# Fitting a nanobody to a RelE/ParE family toxin

The nanobody covers a surface formed by an N-terminal strand and neighbouring helices, where hydrophobic side chains lie among lysines. Its target is a Bacteroidota RelE/ParE family toxin from a type II toxin-antitoxin system. All structures and binding effects here are computed, not measured.

Target: MEIIYKKRFLKDLKSIPAKAQLAIKSVLDSLRNSDSLETANVDYLKMEGQRPGGNYYRIRIGQYRMGIEYVHPDLVVIMVAVRGGFYNAFPPK

Starting nanobody: EVQLVESGGGVVQPGGSLRLSCAASGFTFSDEPMHWVRQAPGKGPEWVSSILFDDLITLYADSVKGRFTISRDNSKNTLYLQMNSLRPEDTALYYCARTRDGDDVSVGDPEYFGYSSQGTLVTVSS

Computed backbone of the complex, before any changes:
Amino acid sequence: MEIIYKKRFLKDLKSIPAKAQLAIKSVLDSLRNSDSLETANVDYLKMEGQRPGGNYYRIRIGQYRMGIEYVHPDLVVIMVAVRGGFYNAFPPK
Amino acid sequence: EVQLVESGGGVVQPGGSLRLSCAASGFTFSDEPMHWVRQAPGKGPEWVSSILFDDLITLYADSVKGRFTISRDNSKNTLYLQMNSLRPEDTALYYCARTRDGDDVSVGDPEYFGYSSQGTLVTVSS
């Protein structure tokens, strides 16, 4: 599966501890090596309360959440944050 | 002014090794995803490798996986490509590139990369 990375996501990684960065990398590897989100063996959930037709999901990675937009076969990694801050910023309104 | 200057190309026998360098200036190198792209004679550009976040997120075209290694040294504003087990089909002009303007990094599509240099020529021949 091909992944598009938002520059915001790469900036978010700078503030995340190295151990958590490795866990996020493992999730990204799983996504790249899979044909779809559903087959990637990642803890995903489609976001509620988004605009009609929205395709935003979050992936749980320990205390962190990774925000994605997914329309098969395209996956965009948008941001990552600790759980408490994540739900204030994602999904985009 | 943004400048990218490649070096390290040359003529090498099949199975040989080369290390390409890309000296960067005119932007904050440590903040930028960087890419290697190559163009063989008479062909379109081909994505080779990308480094998105230090050495943590590195990506390779299937044709070079296991043979090429992308790296960077942010203290020297330099991008590297270590090329091992070179083959005749690796013969090309090699460019380093930034992502084009915008907030997306689309890996594997060289149409979306910005080229600002003449590249360095790698010739693999017996």

Numbering is sequential along each chain, with no antibody scheme. Initially, the binder's CDR2 region rests mainly against the helices, while its CDR3 forms backbone hydrogen bonds with target Tyr5 and Lys7. Each variant is compared with its parent, the best design so far.

## I57D and S106F

Do I57D and S106F damage binding? They do; predicted binding suffers. In CDR3, Phe106 packs against target Ile4, which serine only grazed. In CDR2, Asp57 trades faint contacts with target Phe9, Leu13 and Leu28 for faint ones with Lys25 and Arg32. Placing a charge beside that hydrophobic patch may outweigh the added packing.

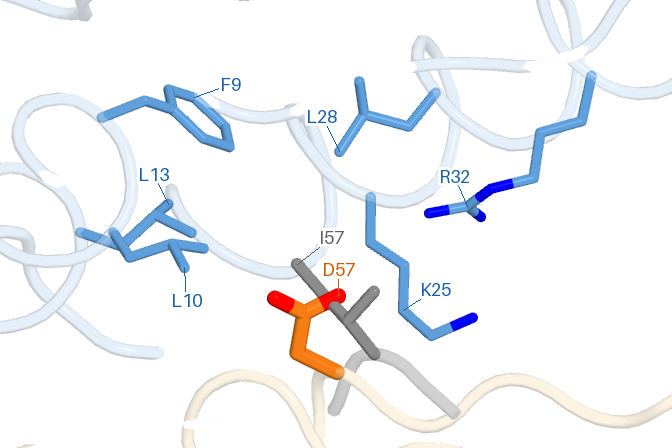
I57D near target Phe9, Leu13 and Leu28, with the old side chain gray, the new orange and target residues blue. Only one of the repeated predictions is pictured each time, with dashes for its possible hydrogen bonds; the text follows the consensus of the predictions, so the two can differ.

## F53V

Is F53V favourable or unfavourable for binding? Unfavourable, the model predicts. Val53 keeps target Leu13 and Lys14 and gains Leu10, but loses Gln21, while binder Asp31 loses its salt bridge to Lys14. Valine may be too small to fill this site.

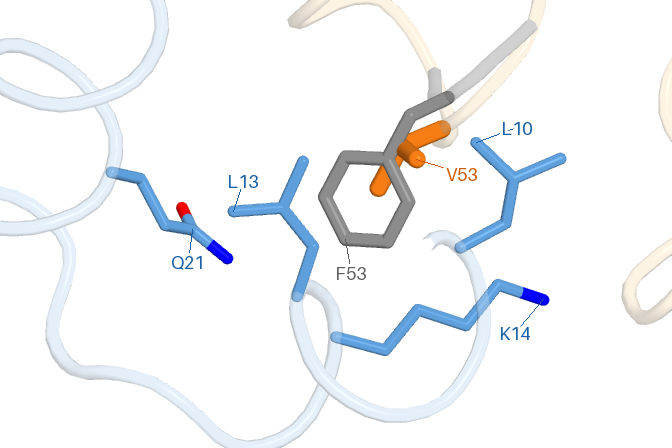
F53V with target Leu10, Leu13, Lys14 and Gln21.

## L52I, D103E and V107L

Should we expect L52I, D103E and V107L to improve the binder? No, expect a steep decline. In the parent, Leu52 and Val107 flank target Tyr5, while Asp103 bonds to target Lys6 and Lys7. The variant cannot be placed reliably, so contacts cannot show which conservative mutation is costly.

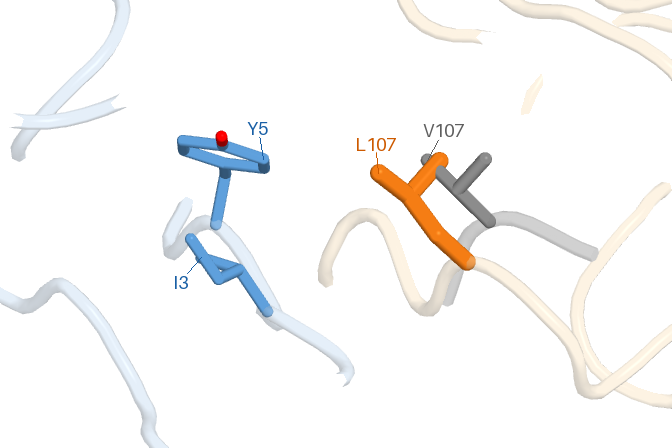
V107L with target Ile3 and Tyr5.

## I57A and D103Q

Can I57A and D103Q be regarded as beneficial? No, they are predicted to be highly detrimental, and no dependable complex emerges. Alanine shortens a side chain facing the target's hydrophobic patch, and glutamine removes the charge that paired with target Lys6. Either loss could matter.

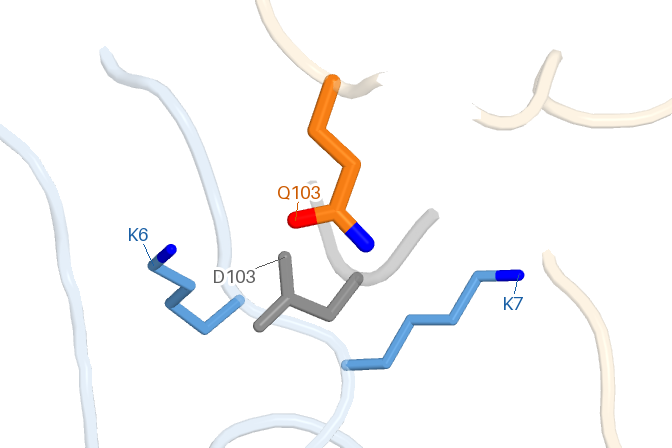
D103Q with target Lys6 and Lys7, the variant overlaid on the parent's pose.

## I57Y and G102L

How do I57Y and G102L affect affinity? Predicted affinity falls sharply, and the binding mode becomes uncertain. Tyrosine may crowd the helices that binder Ile57 brushed, or leucine may disturb the loop where Gly102 hydrogen-bonded to target Lys7.

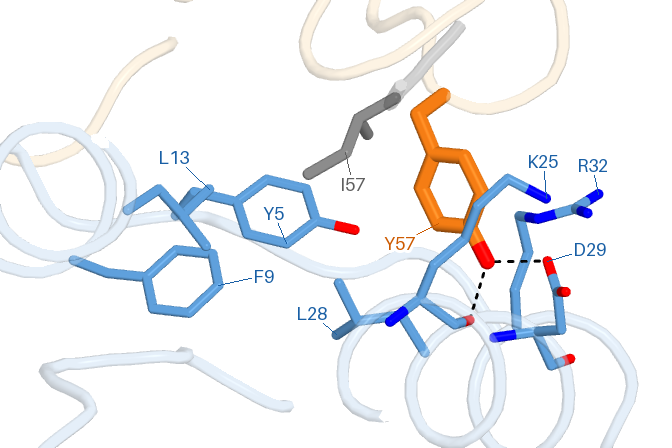
I57Y with target Phe9, Leu13 and Leu28.

## F53I and D104Y

Is the binder worse after F53I and D104Y? No, it is predicted to bind better. Ile53 exchanges target Gln21 for Leu10 and keeps Leu13 and Lys14. Tyr104 gives up a salt bridge to target Lys6, but still lies against Lys6 and Ile4 and now reaches Val76.

Valine at binder position 53 touched the same residues and fared worse, so isoleucine's extra carbon, tyrosine's broad ring or both may explain the gain. Both mutations carry forward.

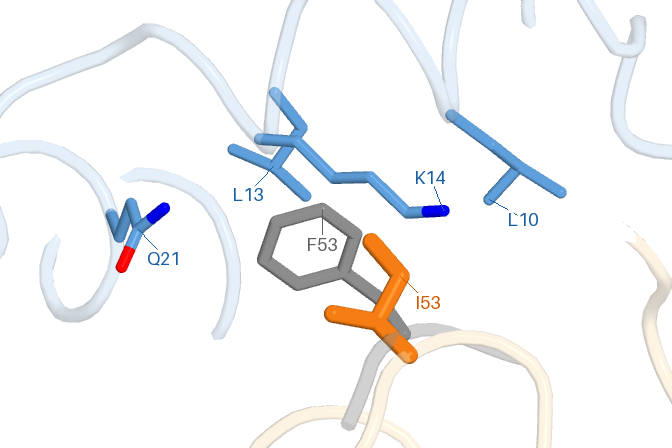
F53I with target Leu10, Leu13, Lys14 and Gln21.

## E32R and L56I

Do E32R and L56I harm binding? They do; modelled binding weakens. Binder Glu32 formed a salt bridge with target Lys7, where arginine now brings a like charge. Ile56 keeps target Gln21 but loses Leu13 and Lys25. Repulsion and reduced packing plausibly both contribute.

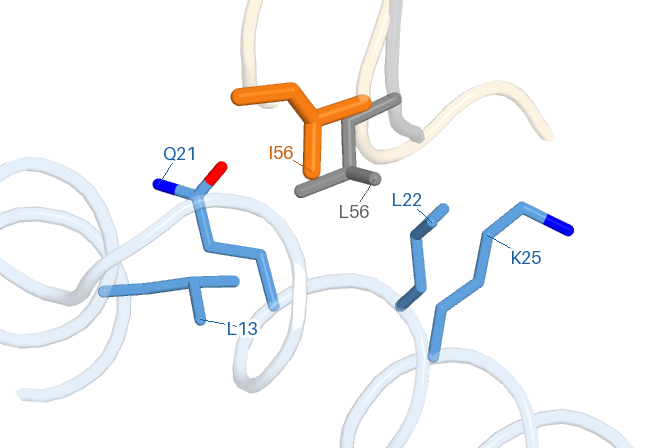
L56I with target Leu13, Gln21 and Lys25.

## L52W

Does L52W favour or disfavour binding? It strongly disfavours predicted binding. Leu52 nestles against target Tyr5 and Leu10, whereas tryptophan leaves no credible docked arrangement. The large indole probably does not fit there.

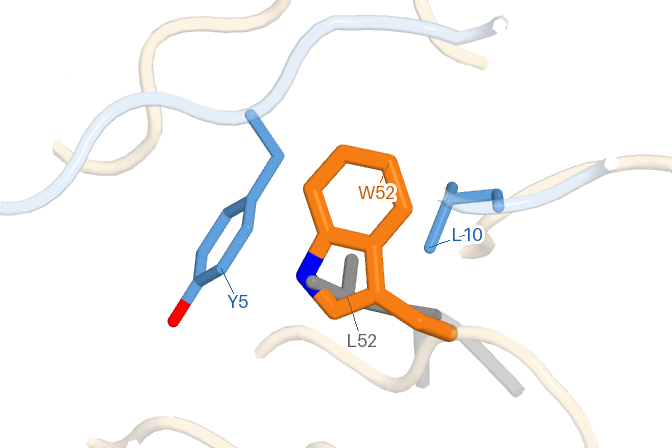
L52W with target Tyr5 and Leu10.

## I53Y and L56F

If we introduce I53Y and L56F, should the binder improve? No, expect a large decline. Tyr53 retains target Lys14 but loses Leu10 and Leu13, while Phe56 keeps leucine's partners. Lost hydrophobic packing at 53 is a plausible cause, though neither mutation is tested alone.

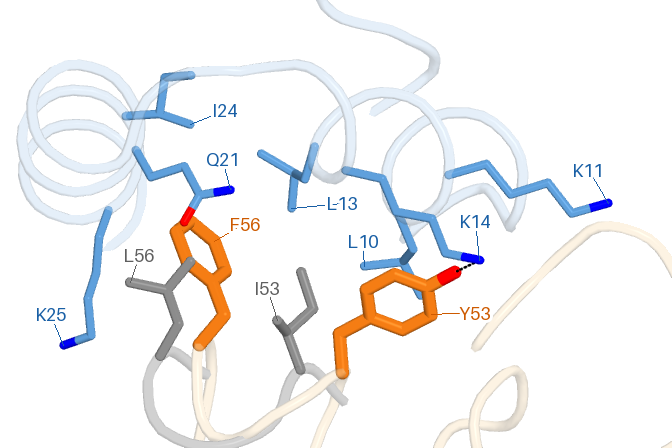
I53Y and L56F with target Leu10, Leu13, Lys14, Gln21 and Lys25.

## G114E

Is G114E beneficial for engaging the target? Yes, the model predicts a benefit, and the mutation carries forward. Neither residue at 114 touches the target consistently. Binder Ile57 now packs against target Leu13, but the contacts offer no direct explanation.

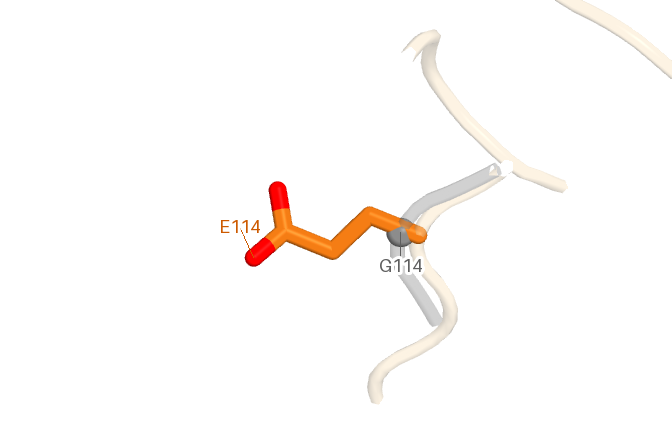
G114E, with no target residue near enough to draw.

## I53D, Y104W and V105S

What do I53D, Y104W and V105S do to affinity? Computed affinity drops greatly, and no reliable complex remains. Aspartate puts a charge where Ile53 met target Leu10 and Leu13, serine replaces a hydrophobic group resting on target Lys7, and tryptophan enlarges the ring over the strand. Any of these could be responsible.

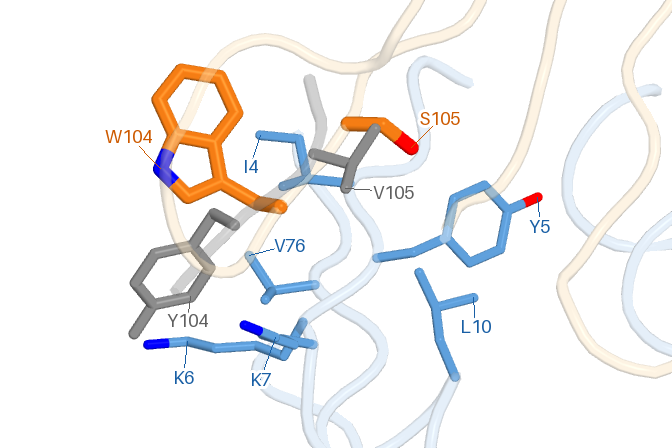
Y104W and V105S with target Ile4, Tyr5, Lys6, Lys7 and Val76.

## L52F and Y104W

Do L52F and Y104W make a worse binder than the parent? Yes, it is predicted to bind far worse, and its placement is unresolved. Phenylalanine may crowd target Tyr5 and Leu10, as suspected for L52W. However, Trp104 may also fit poorly where tyrosine covered target Ile4, Lys6 and Val76.

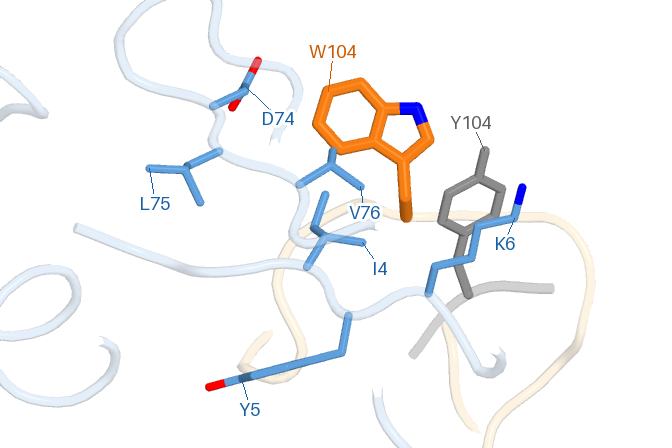
Y104W with target Ile4, Lys6 and Val76, the variant overlaid on the parent's pose.

## L59W and G102W

Do L59W and G102W impair binding? They do; predicted binding suffers. Trp59 adds packing with target Leu28 and a hydrogen bond to Asp29, while Trp102 keeps the backbone bond to target Lys7 and leans on that residue. But binder Leu52 loses target Tyr5, and binder Leu56 loses Leu13 and Lys25. The bulky rings may gain their contacts by displacing more useful ones.

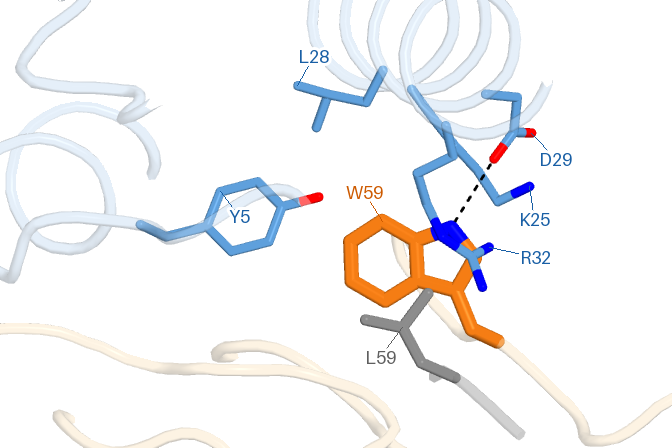
L59W with target Tyr5, Leu28, Asp29 and Arg32.

## T58L, S106Y and E114D

Are T58L, S106Y and E114D favourable or unfavourable? Favourable in the model, and all three carry forward. Tyr106 lies against target Ile4, which serine scarcely reached, while binder positions 58 and 114 make no lasting contact before or after. The ring is the likeliest contributor, although its effect is not isolated.

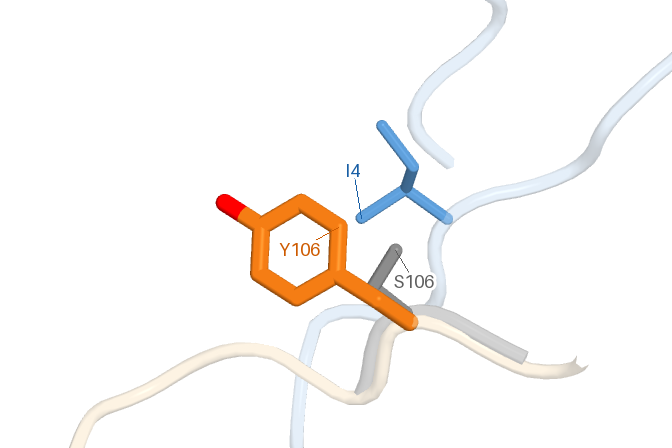
S106Y with target Ile4.

## I57L, D109N and D114E

Should I57L, D109N and D114E improve the binder? No, expect no meaningful change, so the parent stays. Binder residue 57 shifts from target Leu13 to Leu28, Asn109 gains a hydrogen bond to target Glu2, and Glu114 has no steady partner. Exchanging hydrophobic contacts and adding a bond that competes with water may yield little overall.

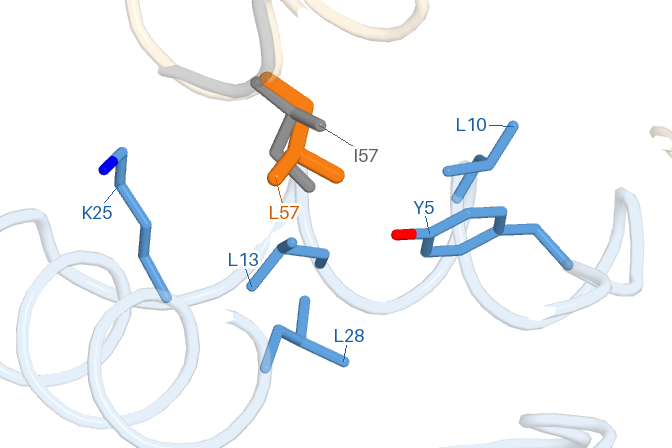
I57L with target Leu13 and Leu28.

## R100A and G102S

Do R100A and G102S benefit engagement? No, they are predicted to be inconsequential and are not kept. Ala100 loses a glancing contact with target Lys7, and Ser102 loses the backbone bond to it. Binder Asp101 supplies a backbone bond instead and Glu32 gains a salt bridge to that lysine, which may compensate.

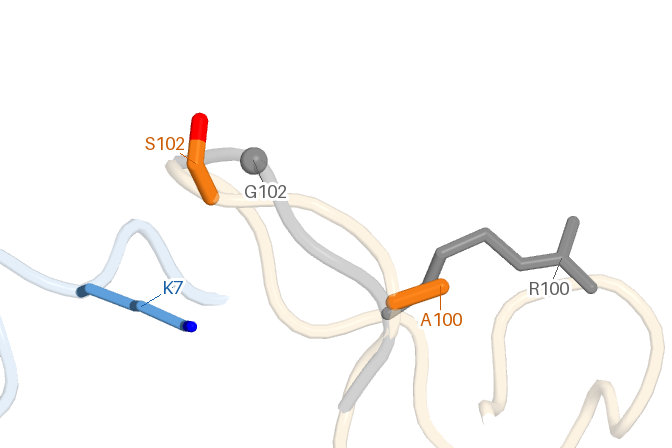
R100A and G102S with target Lys7.

## D31Q, L56H and V105F

How does affinity respond to D31Q, L56H and V105F? Predicted affinity decreases greatly. His56 hydrogen-bonds to target Gln21 but leaves Leu13 and Lys25 for Ala18 and Leu22. Gln31 gains a backbone bond to target Lys14, and Phe105 keeps its strand pairing while adding packing with target Tyr5. Losing leucine's fit at 56 may outweigh these gains, but the contacts do not settle it.

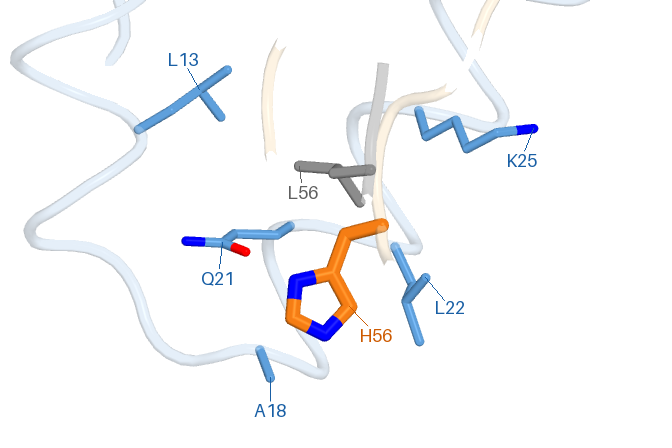
L56H with target Leu13, Ala18, Gln21, Leu22 and Lys25.

## T99Q, D103T and Y104A

Is the binder worse with T99Q, D103T and Y104A? Yes, it is expected to bind much worse. Gln99 replaces packing against target Lys7 with hydrogen bonds to Tyr5 and Lys7. However, Thr103 loses the backbone pairing with Lys7, and Ala104 merely brushes target Ile4, abandoning Lys6 and Val76. CDR3's hold on the strand probably loosens.

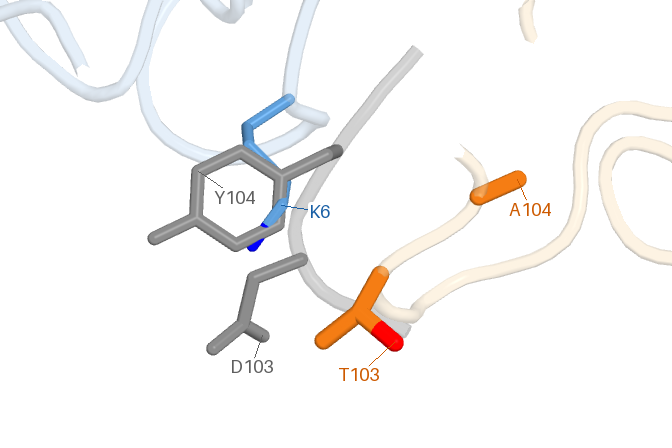
D103T and Y104A with target Lys6, the parent overlaid on the variant's pose.

## What this target wants from a binder

The best design carries F53I, T58L, D104Y, S106Y and G114D. It is predicted to bind far better than the start, through a confidently modelled interface.

Final nanobody: EVQLVESGGGVVQPGGSLRLSCAASGFTFSDEPMHWVRQAPGKGPEWVSSILIDDLILLYADSVKGRFTISRDNSKNTLYLQMNSLRPEDTALYYCARTRDGDYVYVGDPEYFDYSSQGTLVTVSS

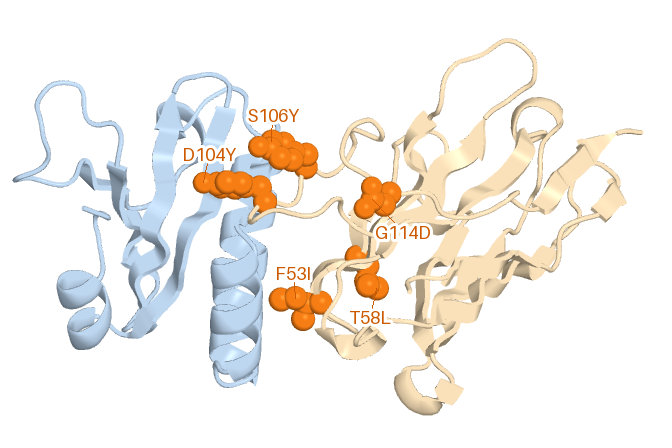
The final complex, with the target pale blue, the binder pale orange and side chains that differ from the start as orange spheres.

Against the target's helices and Tyr5, the predictions favour medium-sized aliphatic side chains: binder Leu52, Ile53, Leu56, Ile57 and Leu59. Along the strand, they favour backbone pairing from binder Asp103 and Val105 to target Lys7 and Tyr5, with binder Val107 resting on Tyr5. They also favour designs with tyrosines at 104 and 106 covering target Ile4, the first extending to Lys6 and Val76.

The clearest things to avoid are tryptophan at binder position 52 and valine at 53, each tested alone. Combined mutations also caution against aspartate at 53 or 57, positive charge near target Lys7, and replacing binder Leu56, Asp103 or Tyr104. Overall, the predictions favour extending the existing packing over adding contacts that displace it.